# Reshaping a minibinder for an M17 peptidase domain

Target sequence: MKVHLLKPDLHQIDTVNTDTFALCLFEEDRPPRGLCGLVDWRLCGRISKMILDGQALGRLRESVLTPAYGRLPCNRLVIFGLGSRQDFSLNRAREVSWFLCDTLRKLKAPSFAIALPGSPVTALSPRARMEVFLEEAIRVFGAEDASVVQEVFVCEPTEVHRELSEAIGMVTRKLKAIWR

Starting binder sequence: DTLEEKKKIIKEKFPGYDVDVKYDEDDGSFYFEIDANGKYYHLYPDDDDDDDDVLDELMEWAATLLDLQ

Here is the predicted structure of the unmutated complex.
Amino acid sequence: MKVHLLKPDLHQIDTVNTDTFALCLFEEDRPPRGLCGLVDWRLCGRISKMILDGQALGRLRESVLTPAYGRLPCNRLVIFGLGSRQDFSLNRAREVSWFLCDTLRKLKAPSFAIALPGSPVTALSPRARMEVFLEEAIRVFGAEDASVVQEVFVCEPTEVHRELSEAIGMVTRKLKAIWR
Amino acid sequence: DTLEEKKKIIKEKFPGYDVDVKYDEDDGSFYFEIDANGKYYHLYPDDDDDDDDVLDELMEWAATLLDLQ
């Protein structure tokens, strides 16, 4: 599994070679924020419509699977609920990261693009959220068998890319020590 | 008519699971709701499928998400 860092902008989402966009949504996100908002812009407001119609509530353990309808060069979108912004914590970020990875494993997605759960709204450390996400991803995708997941694209502002790269290095070394 | 028939097919296909099919009048298509083991899935089909292909596609996704292979 290779992890890439991208910028959360329209050019990047139009050009990334990914099978799936895995998006996150707080219950209070009206309209969608961050990467989910950029993707919604390319979908001509379809995610916003789902939110207004009550089809995407942002609840914990909720996911909405939808095709891209030819609007992005990917096969599908999955929208994961984060719950309430007020209750968001690193424990919630871990839970969502696990549910996201478990769902994508079942769908046999060979690649996916995300923003870290909670971006850009949460004040929680990007490093901490990256570590939590990678720990869950490695546990779900790589513990026992060859995973189908080959590439993960993490869309976060350039200002945090160095600390996210450090988090990738730290988790990777920790995993090799455990499995060896 | 057809929606109630589809609901019956789904209940028979996924016994013991809370799986339902609904119709979105704005999109003119069916979608699935799955409530299983504290997880909630809403599944939307490709807009190019006819009704029979839509039902088959959604049932395949449901079986995958429920680990029924």
């Amino acid at each position: 599994m290779k992890v890439h860092l991208l910028k959360p902008d329209l050019h990047q989402i139009d050009t990334v070679n990914t099978d799936t966009f895995a998006l996150c949504l707080f219950e209070e996100d009206r309209p969608p924020r961050g990467l989910c908002g950029l993707v919604d812009w390319r979908l001509c407001g379809r995610i916003s419509k789902m939110i207004l119609d009550g089809q995407a509530l942002g609840r914990l353990r909720e996911s909405v699977l939808t095709p891209a309808y030819g609007r992005l060069p990917c096969n599908r979108l999955v929208i994961f609920g984060l719950g309430s912004r007020q209750d968001f914590s690193l424990n919630r970020a871990r839970e969502v990261s696990w549910f996201l990875c478990d769902t994508l494993r079942k769908l046999k997605a060979p690649s996916f693009a995300i923003a870290l759960p909670g971006s850009p709204v949460t004040a929680l450390s990007p490093r901490a959220r990256m570590e939590v996400f990678l720990e869950e991803a490695i546990r779900v995708f790589g513990a026992e068998d060859a995973s189908v997941v080959q590439e993960v694209f993490v869309c976060e502002p350039t200002e945090v890319h160095r600390e996210l790269s450090e988090a990738i290095g730290m988790v990777t070394r920790k995993l090799k020590a455990i499995w060896r | 008519d057809t929606l109630e028939e589809k609901k019956k097919i789904i209940k028979e296909k996924f016994p013991g699971y809370d799986v339902d099919v609904k119709y979105d009048e704005d999109d003119g298509s069916f979608y699935f709701e799955i409530d299983a083991n504290g997880k909630y899935y809403h599944l939307y089909p490709d807009d190019d499928d006819d009704d029979d292909d839509v039902l088959d596609e959604l049932m395949e996704w449901a079986a995958t998400l429920l680990d029924l292979q």

The target is a Deltaproteobacteria protein containing an M17 leucyl aminopeptidase N-terminal domain. The 69-residue binder lays its third strand alongside target residues Glu62 to Thr66, pairing backbone to backbone. Around this seam, the target offers Met50 and Gln55, a loop with Pro67 and Tyr69, and a helix carrying Trp98, Phe99, Lys106 and Leu107.

Every structure and effect here is computed rather than measured. Each trial mutates the working design, meaning the best binder so far.

Trial 1. Should the binder carry Asp46 to Glu, its predicted affinity rises. In the loop after the third strand, Asp46 only grazes the target's Pro67 and Tyr69. Glutamate keeps the charge but is one carbon longer, and that reach probably lets it settle against Pro67. Glu46 joins the working design.

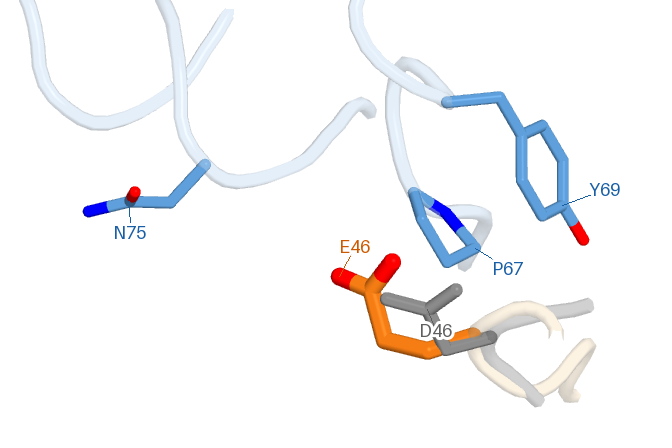
Asp46 to Glu near target Pro67, Tyr69 and Asn75, with the old side chain gray, the new one orange and target residues blue. Throughout, dashed lines are the polar contacts of just the one model drawn; the text counts only contacts that most of the models share.

Trial 2. Adding Tyr44 to Leu, on the third strand, should make binding tighter. Both residues pair with the backbone of target Leu65 and rest against Met50, Val64 and Thr66. Leucine also touches Gln55, whose hydrogen bonds shift from binder Tyr31 and His42 to Asp24. A compact, nonpolar side chain may fit this largely greasy patch more comfortably. Leu44 stays.

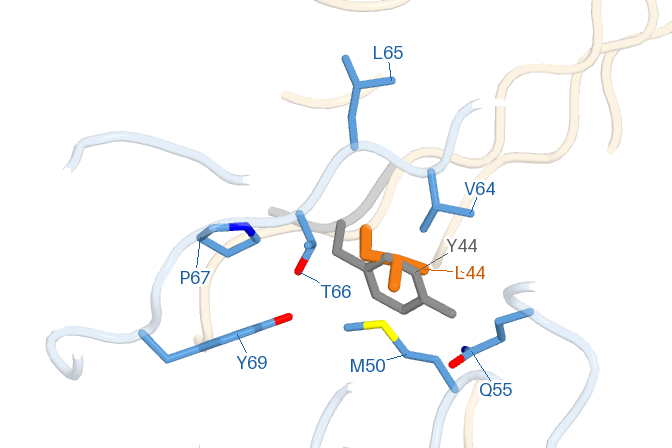
Tyr44 to Leu among target Met50, Gln55, Val64, Leu65 and Thr66.

Trial 3. Lys39 to Tyr, early in the third strand, is predicted to impair binding severely. The lysine lies across the target's Trp98 and Phe99 and forms a salt bridge with Asp102, though it sits near the like charge of Lys106. With tyrosine, the binder shifts position and residue 39 has no lasting contact. The mutation is set aside.

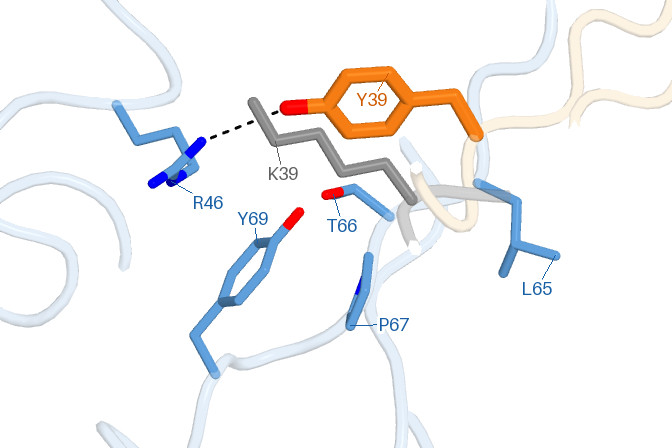
Lys39 to Tyr, with the old binder laid onto the new pose, near target Arg46, Leu65, Thr66, Pro67 and Tyr69.

Trial 4. With Asp1 to Met and Thr64 to Asp, modelled affinity is higher than the working design's. Residue 1, at the binder's tip, has no steady target contact in either form. In the second helix, Thr64 merely brushes the target's Lys106, whereas Asp64 leans on Leu107 and forms a salt bridge with Lys108. An acid plausibly suits this positive patch, though the two mutations are not tested apart. Both are kept.

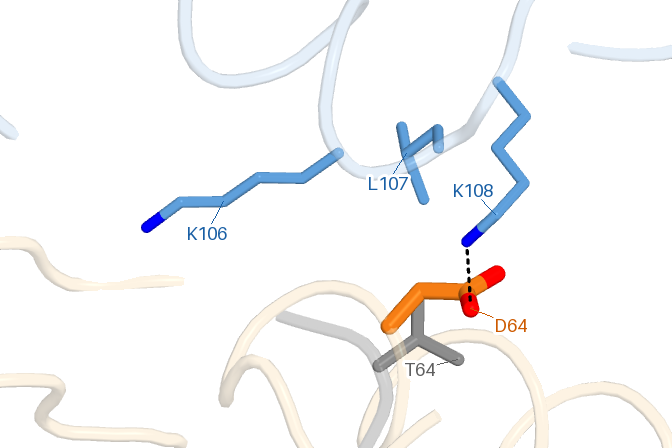
Thr64 to Asp beside target Lys106, Leu107 and Lys108.

Trial 5. Changing Asp27 to Tyr and Gln69 to Tyr seems to hurt predicted binding badly. Loop residue 27 gives up a salt bridge with target Lys49 and escapes the like charge of Asp53. Its new ring lies against Arg46, Lys49 and Gln55 and hydrogen-bonds to the target's backbone. Residue 69, at the binder's end, loses a faint touch on Lys108, and binder Tyr41 loses its hold on target Leu65 and Thr103. The new contacts apparently do not offset the losses, and neither mutation stays.

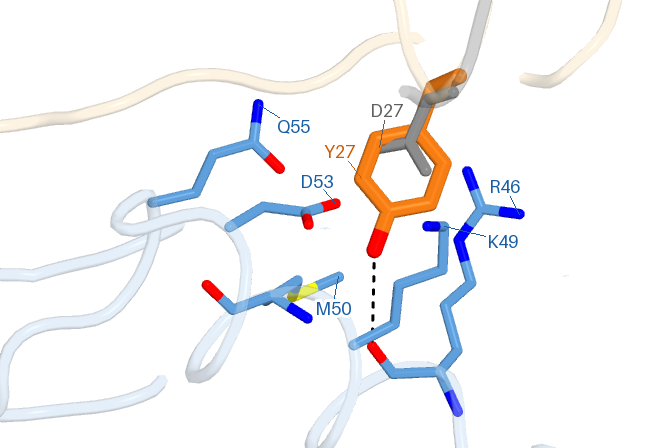
Asp27 to Tyr near target Arg46, Lys49, Met50, Asp53 and Gln55.

Trial 6. Lys39 to Tyr with His42 to Asn is predicted to reduce affinity sharply. In the middle of the paired strand, His42 normally covers target Val64, hydrogen-bonds to Gln55, and makes backbone bonds with Ser63 and Leu65. The variant has no reliable placement, so its contacts cannot be read. Since Tyr39 alone also fares poorly, Asn42 cannot be singled out. Both are dropped.

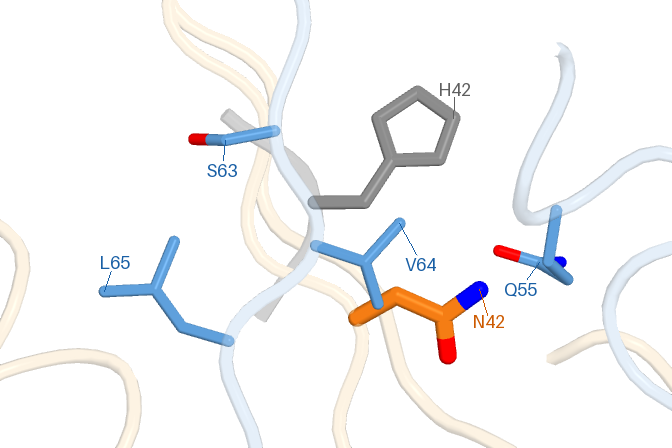
His42 to Asn, with the variant laid onto the earlier pose, near target Gln55, Ser63, Val64 and Leu65.

Trial 7. Should the third strand carry Lys39 to Tyr, Tyr40 to Thr and Tyr41 to His, predicted affinity holds roughly steady. This time Tyr39 nestles against the target's Arg61, Trp98 and Phe99 and hydrogen-bonds to Glu95. Thr40 keeps the backbone pairing but loses contact with Glu62, while His41 trades a hydrogen bond to Thr103 for one to Ser63. Whether Tyr39 finds a seat seems to depend on the surrounding sequence. The working design is unchanged.

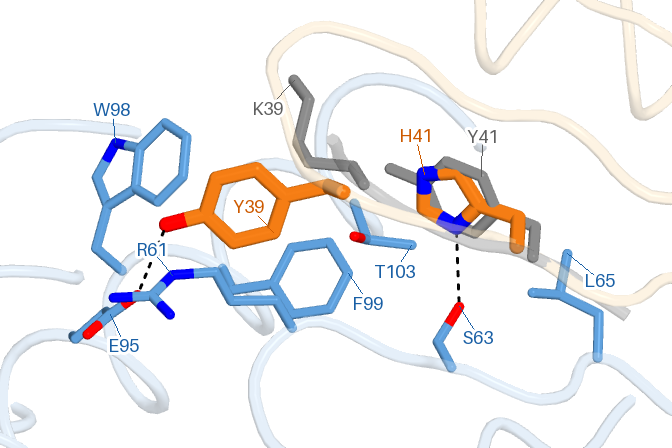
Lys39 to Tyr and Tyr41 to His near target Arg61, Ser63, Glu95, Trp98, Phe99 and Thr103.

Trial 8. Adding Tyr41 to His alone should leave binding about the same. Tyrosine contacts the target's Leu65, Phe99 and Thr103, hydrogen-bonding to the last. Histidine retains Leu65 and Phe99 and bonds to Ser63 instead, so one polar ring appears able to stand in for another. Tyr41 remains.

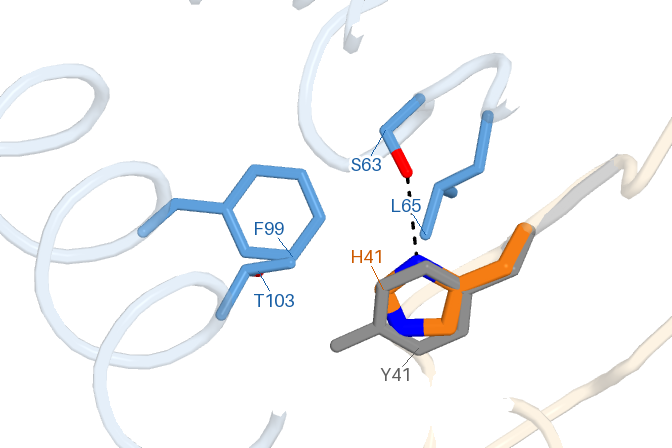
Tyr41 to His beside target Ser63, Leu65, Phe99 and Thr103.

Trial 9. Together, Tyr41 to Phe, Asp67 to Asn and Gln69 to Ala greatly impair modelled binding. Lacking the hydroxyl, Phe41 loses the hydrogen bond to target Thr103 and touches only Phe99. In the binder's tail, neutral Asn67 loses the salt bridge to Lys106, and Ala69 no longer grazes Lys108. These losses may add up, but their shares are unknown. None of the three is kept.

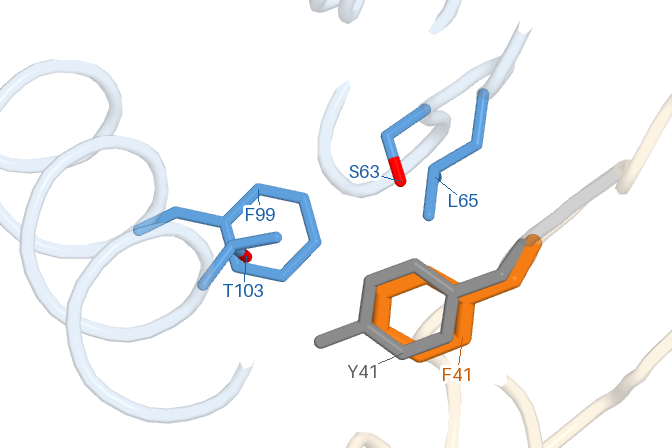
Tyr41 to Phe beside target Ser63, Leu65, Phe99 and Thr103.

Trial 10. With Asp64 to Glu and Leu65 to Ile in the second helix, computed affinity is lower. The longer acid still touches target Leu107 but switches its salt bridge from Lys108 to Arg76. Ile65 leaves Leu107 for the target's own Leu65 and gains a backbone bond to Lys106, while binder Trp61 also loses Leu107. Thinner coverage of that nonpolar residue may explain the drop. Both mutations are discarded.

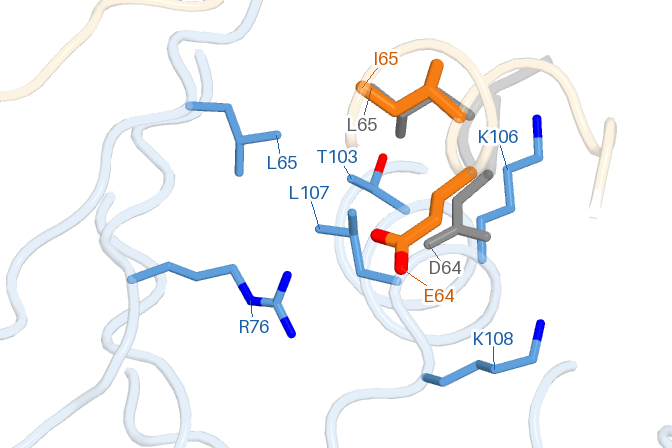
Binder Asp64 to Glu and Leu65 to Ile near target Arg76, Lys106, Leu107 and Lys108.

Trial 11. Changing Glu46 to Ala and Asp67 to Asn seems to do little to predicted binding. Ala46 keeps the target's Pro67, exchanges Ala68 for Tyr69, and loses a hydrogen bond to the Gly70 backbone. Asn67 gives up its salt bridge and only skims Lys106. Neither charge looks essential here, which suggests that Asn67 alone does not explain trial 9. The working design keeps both acids.

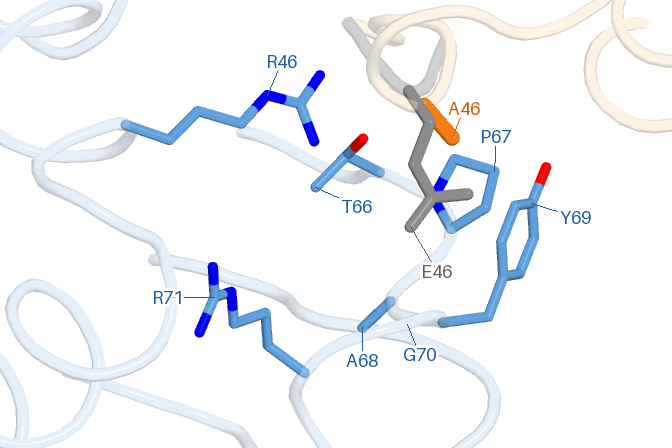
Glu46 to Ala beside target Pro67, Ala68, Tyr69 and Gly70.

Trial 12. Combining Phe32 to Leu, Lys39 to Tyr and Trp61 to Tyr is predicted to enhance affinity. Residue 32, on the second strand, has no steady target contact before or after. Tyr39 again lies against the target's Arg61, Trp98 and Phe99, with a hydrogen bond to Glu95 replacing lysine's salt bridge to Asp102. In the second helix, the smaller Tyr61 keeps target Leu65 and Leu107, releases Thr66 and Pro67, and hydrogen-bonds to Arg76. Both tyrosines plausibly suit nonpolar surfaces with a polar rim, but the credit belongs to the set. All three carry forward.

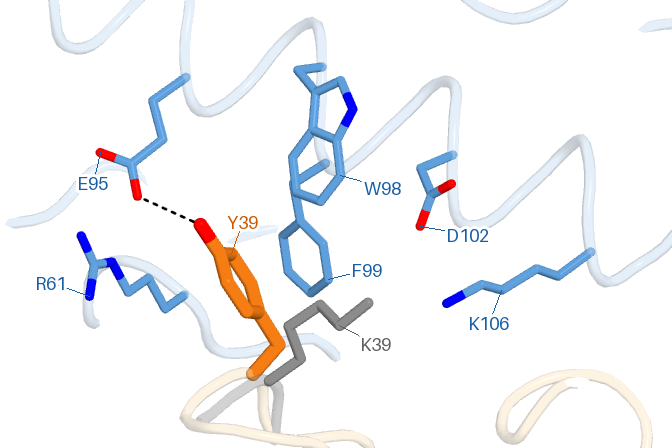
Lys39 to Tyr near target Arg61, Glu95, Trp98, Phe99, Asp102 and Lys106.

Trial 13. Should the binder carry Gly38 to Val, its predicted affinity falls steeply. The glycine sits in the turn before the third strand, with only a glancing touch on target Arg61, and the variant has no dependable pose. Lost contacts hardly explain this. Glycine allows backbone angles that branched valine resists, so the turn itself may suffer. Gly38 stays.

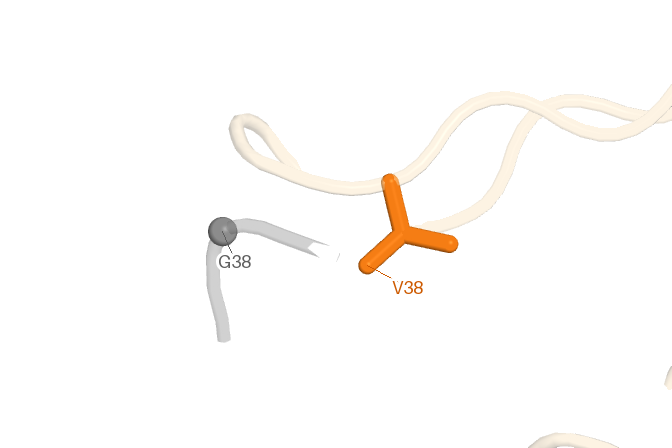
Gly38 to Val, with the variant laid onto the earlier pose and no target residue close enough to draw.

Trial 14. Adding Asp26 to Arg should make binding little different. This loop aspartate sits near the like-charged target Asp53. Arginine instead rests against Asp53, forms a salt bridge with it and hydrogen-bonds to its backbone. The pairing looks attractive, but water may compete for charges at the interface's edge. Asp26 is retained.

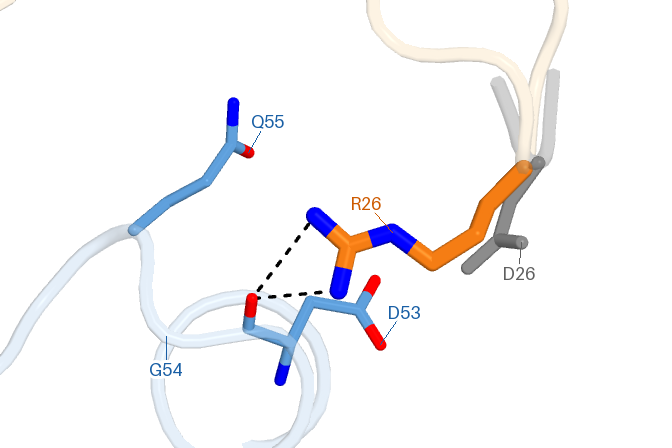
Asp26 to Arg near target Asp53, Gly54 and Gln55.

Trial 15. Tyr40 to Thr, on the third strand, barely moves predicted binding. Threonine preserves the backbone bonds to target Arg61 and Ser63 and still touches Glu62, although binder Tyr41 loses contact with Thr103. Position 40 seems to work mainly through its backbone, which strand-friendly threonine supplies equally well. Tyr40 remains.

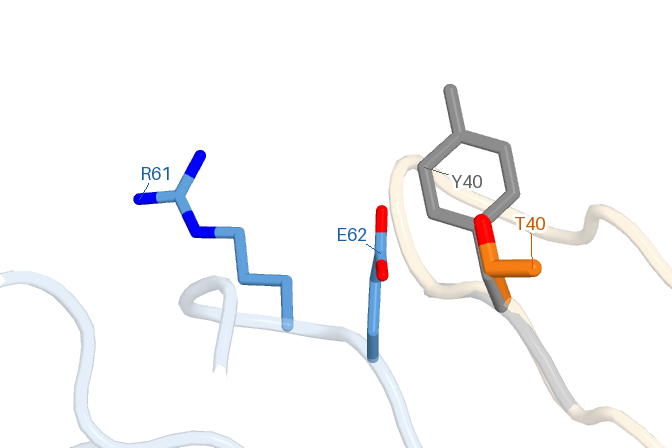
Tyr40 to Thr beside target Arg61 and Glu62.

The best design overall comes from trial 12 and carries Met1, Leu32, Tyr39, Leu44, Glu46, Tyr61 and Asp64. Its interface is confidently modelled, and it is predicted to bind far better than the starting binder.

Final binder sequence: MTLEEKKKIIKEKFPGYDVDVKYDEDDGSFYLEIDANGYYYHLLPEDDDDDDDVLDELMEYAADLLDLQ

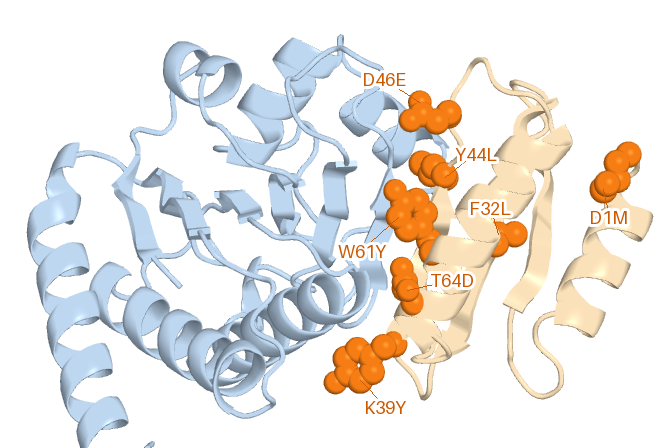
The final complex, with the target pale blue, the binder pale orange and side chains that differ from the start as orange spheres.

## What this target wants from a binder

The predictions favor a strand that pairs with target Arg61, Ser63 and Leu65 through binder positions 40, 42 and 44, entered through a turn with glycine at 38. Position 40 accepts tyrosine or threonine, 41 accepts a polar ring against the target's Phe99, and His42 covers Val64. At 44, leucine is preferred to tyrosine against Met50, Val64 and Thr66. At 46, glutamate is favored over aspartate beside Pro67, though its charge seems dispensable.

On the second helix, the favored arrangement has binder Tyr61 and Leu65 covering target Leu107, with Asp64 facing Lys108. Tyrosine at 39 can sit on the target's Trp98 and Phe99, but is part of a predicted gain only alongside Leu32 and Tyr61.

The predictions argue against valine at 38 and against introducing Tyr39 alone or with only Asn42. They also disfavor Tyr27 with Tyr69, Glu64 with Ile65, and Phe41 with Asn67 and Ala69. Extra contacts at the edge, such as those from arginine at 26, need not bring any predicted gain.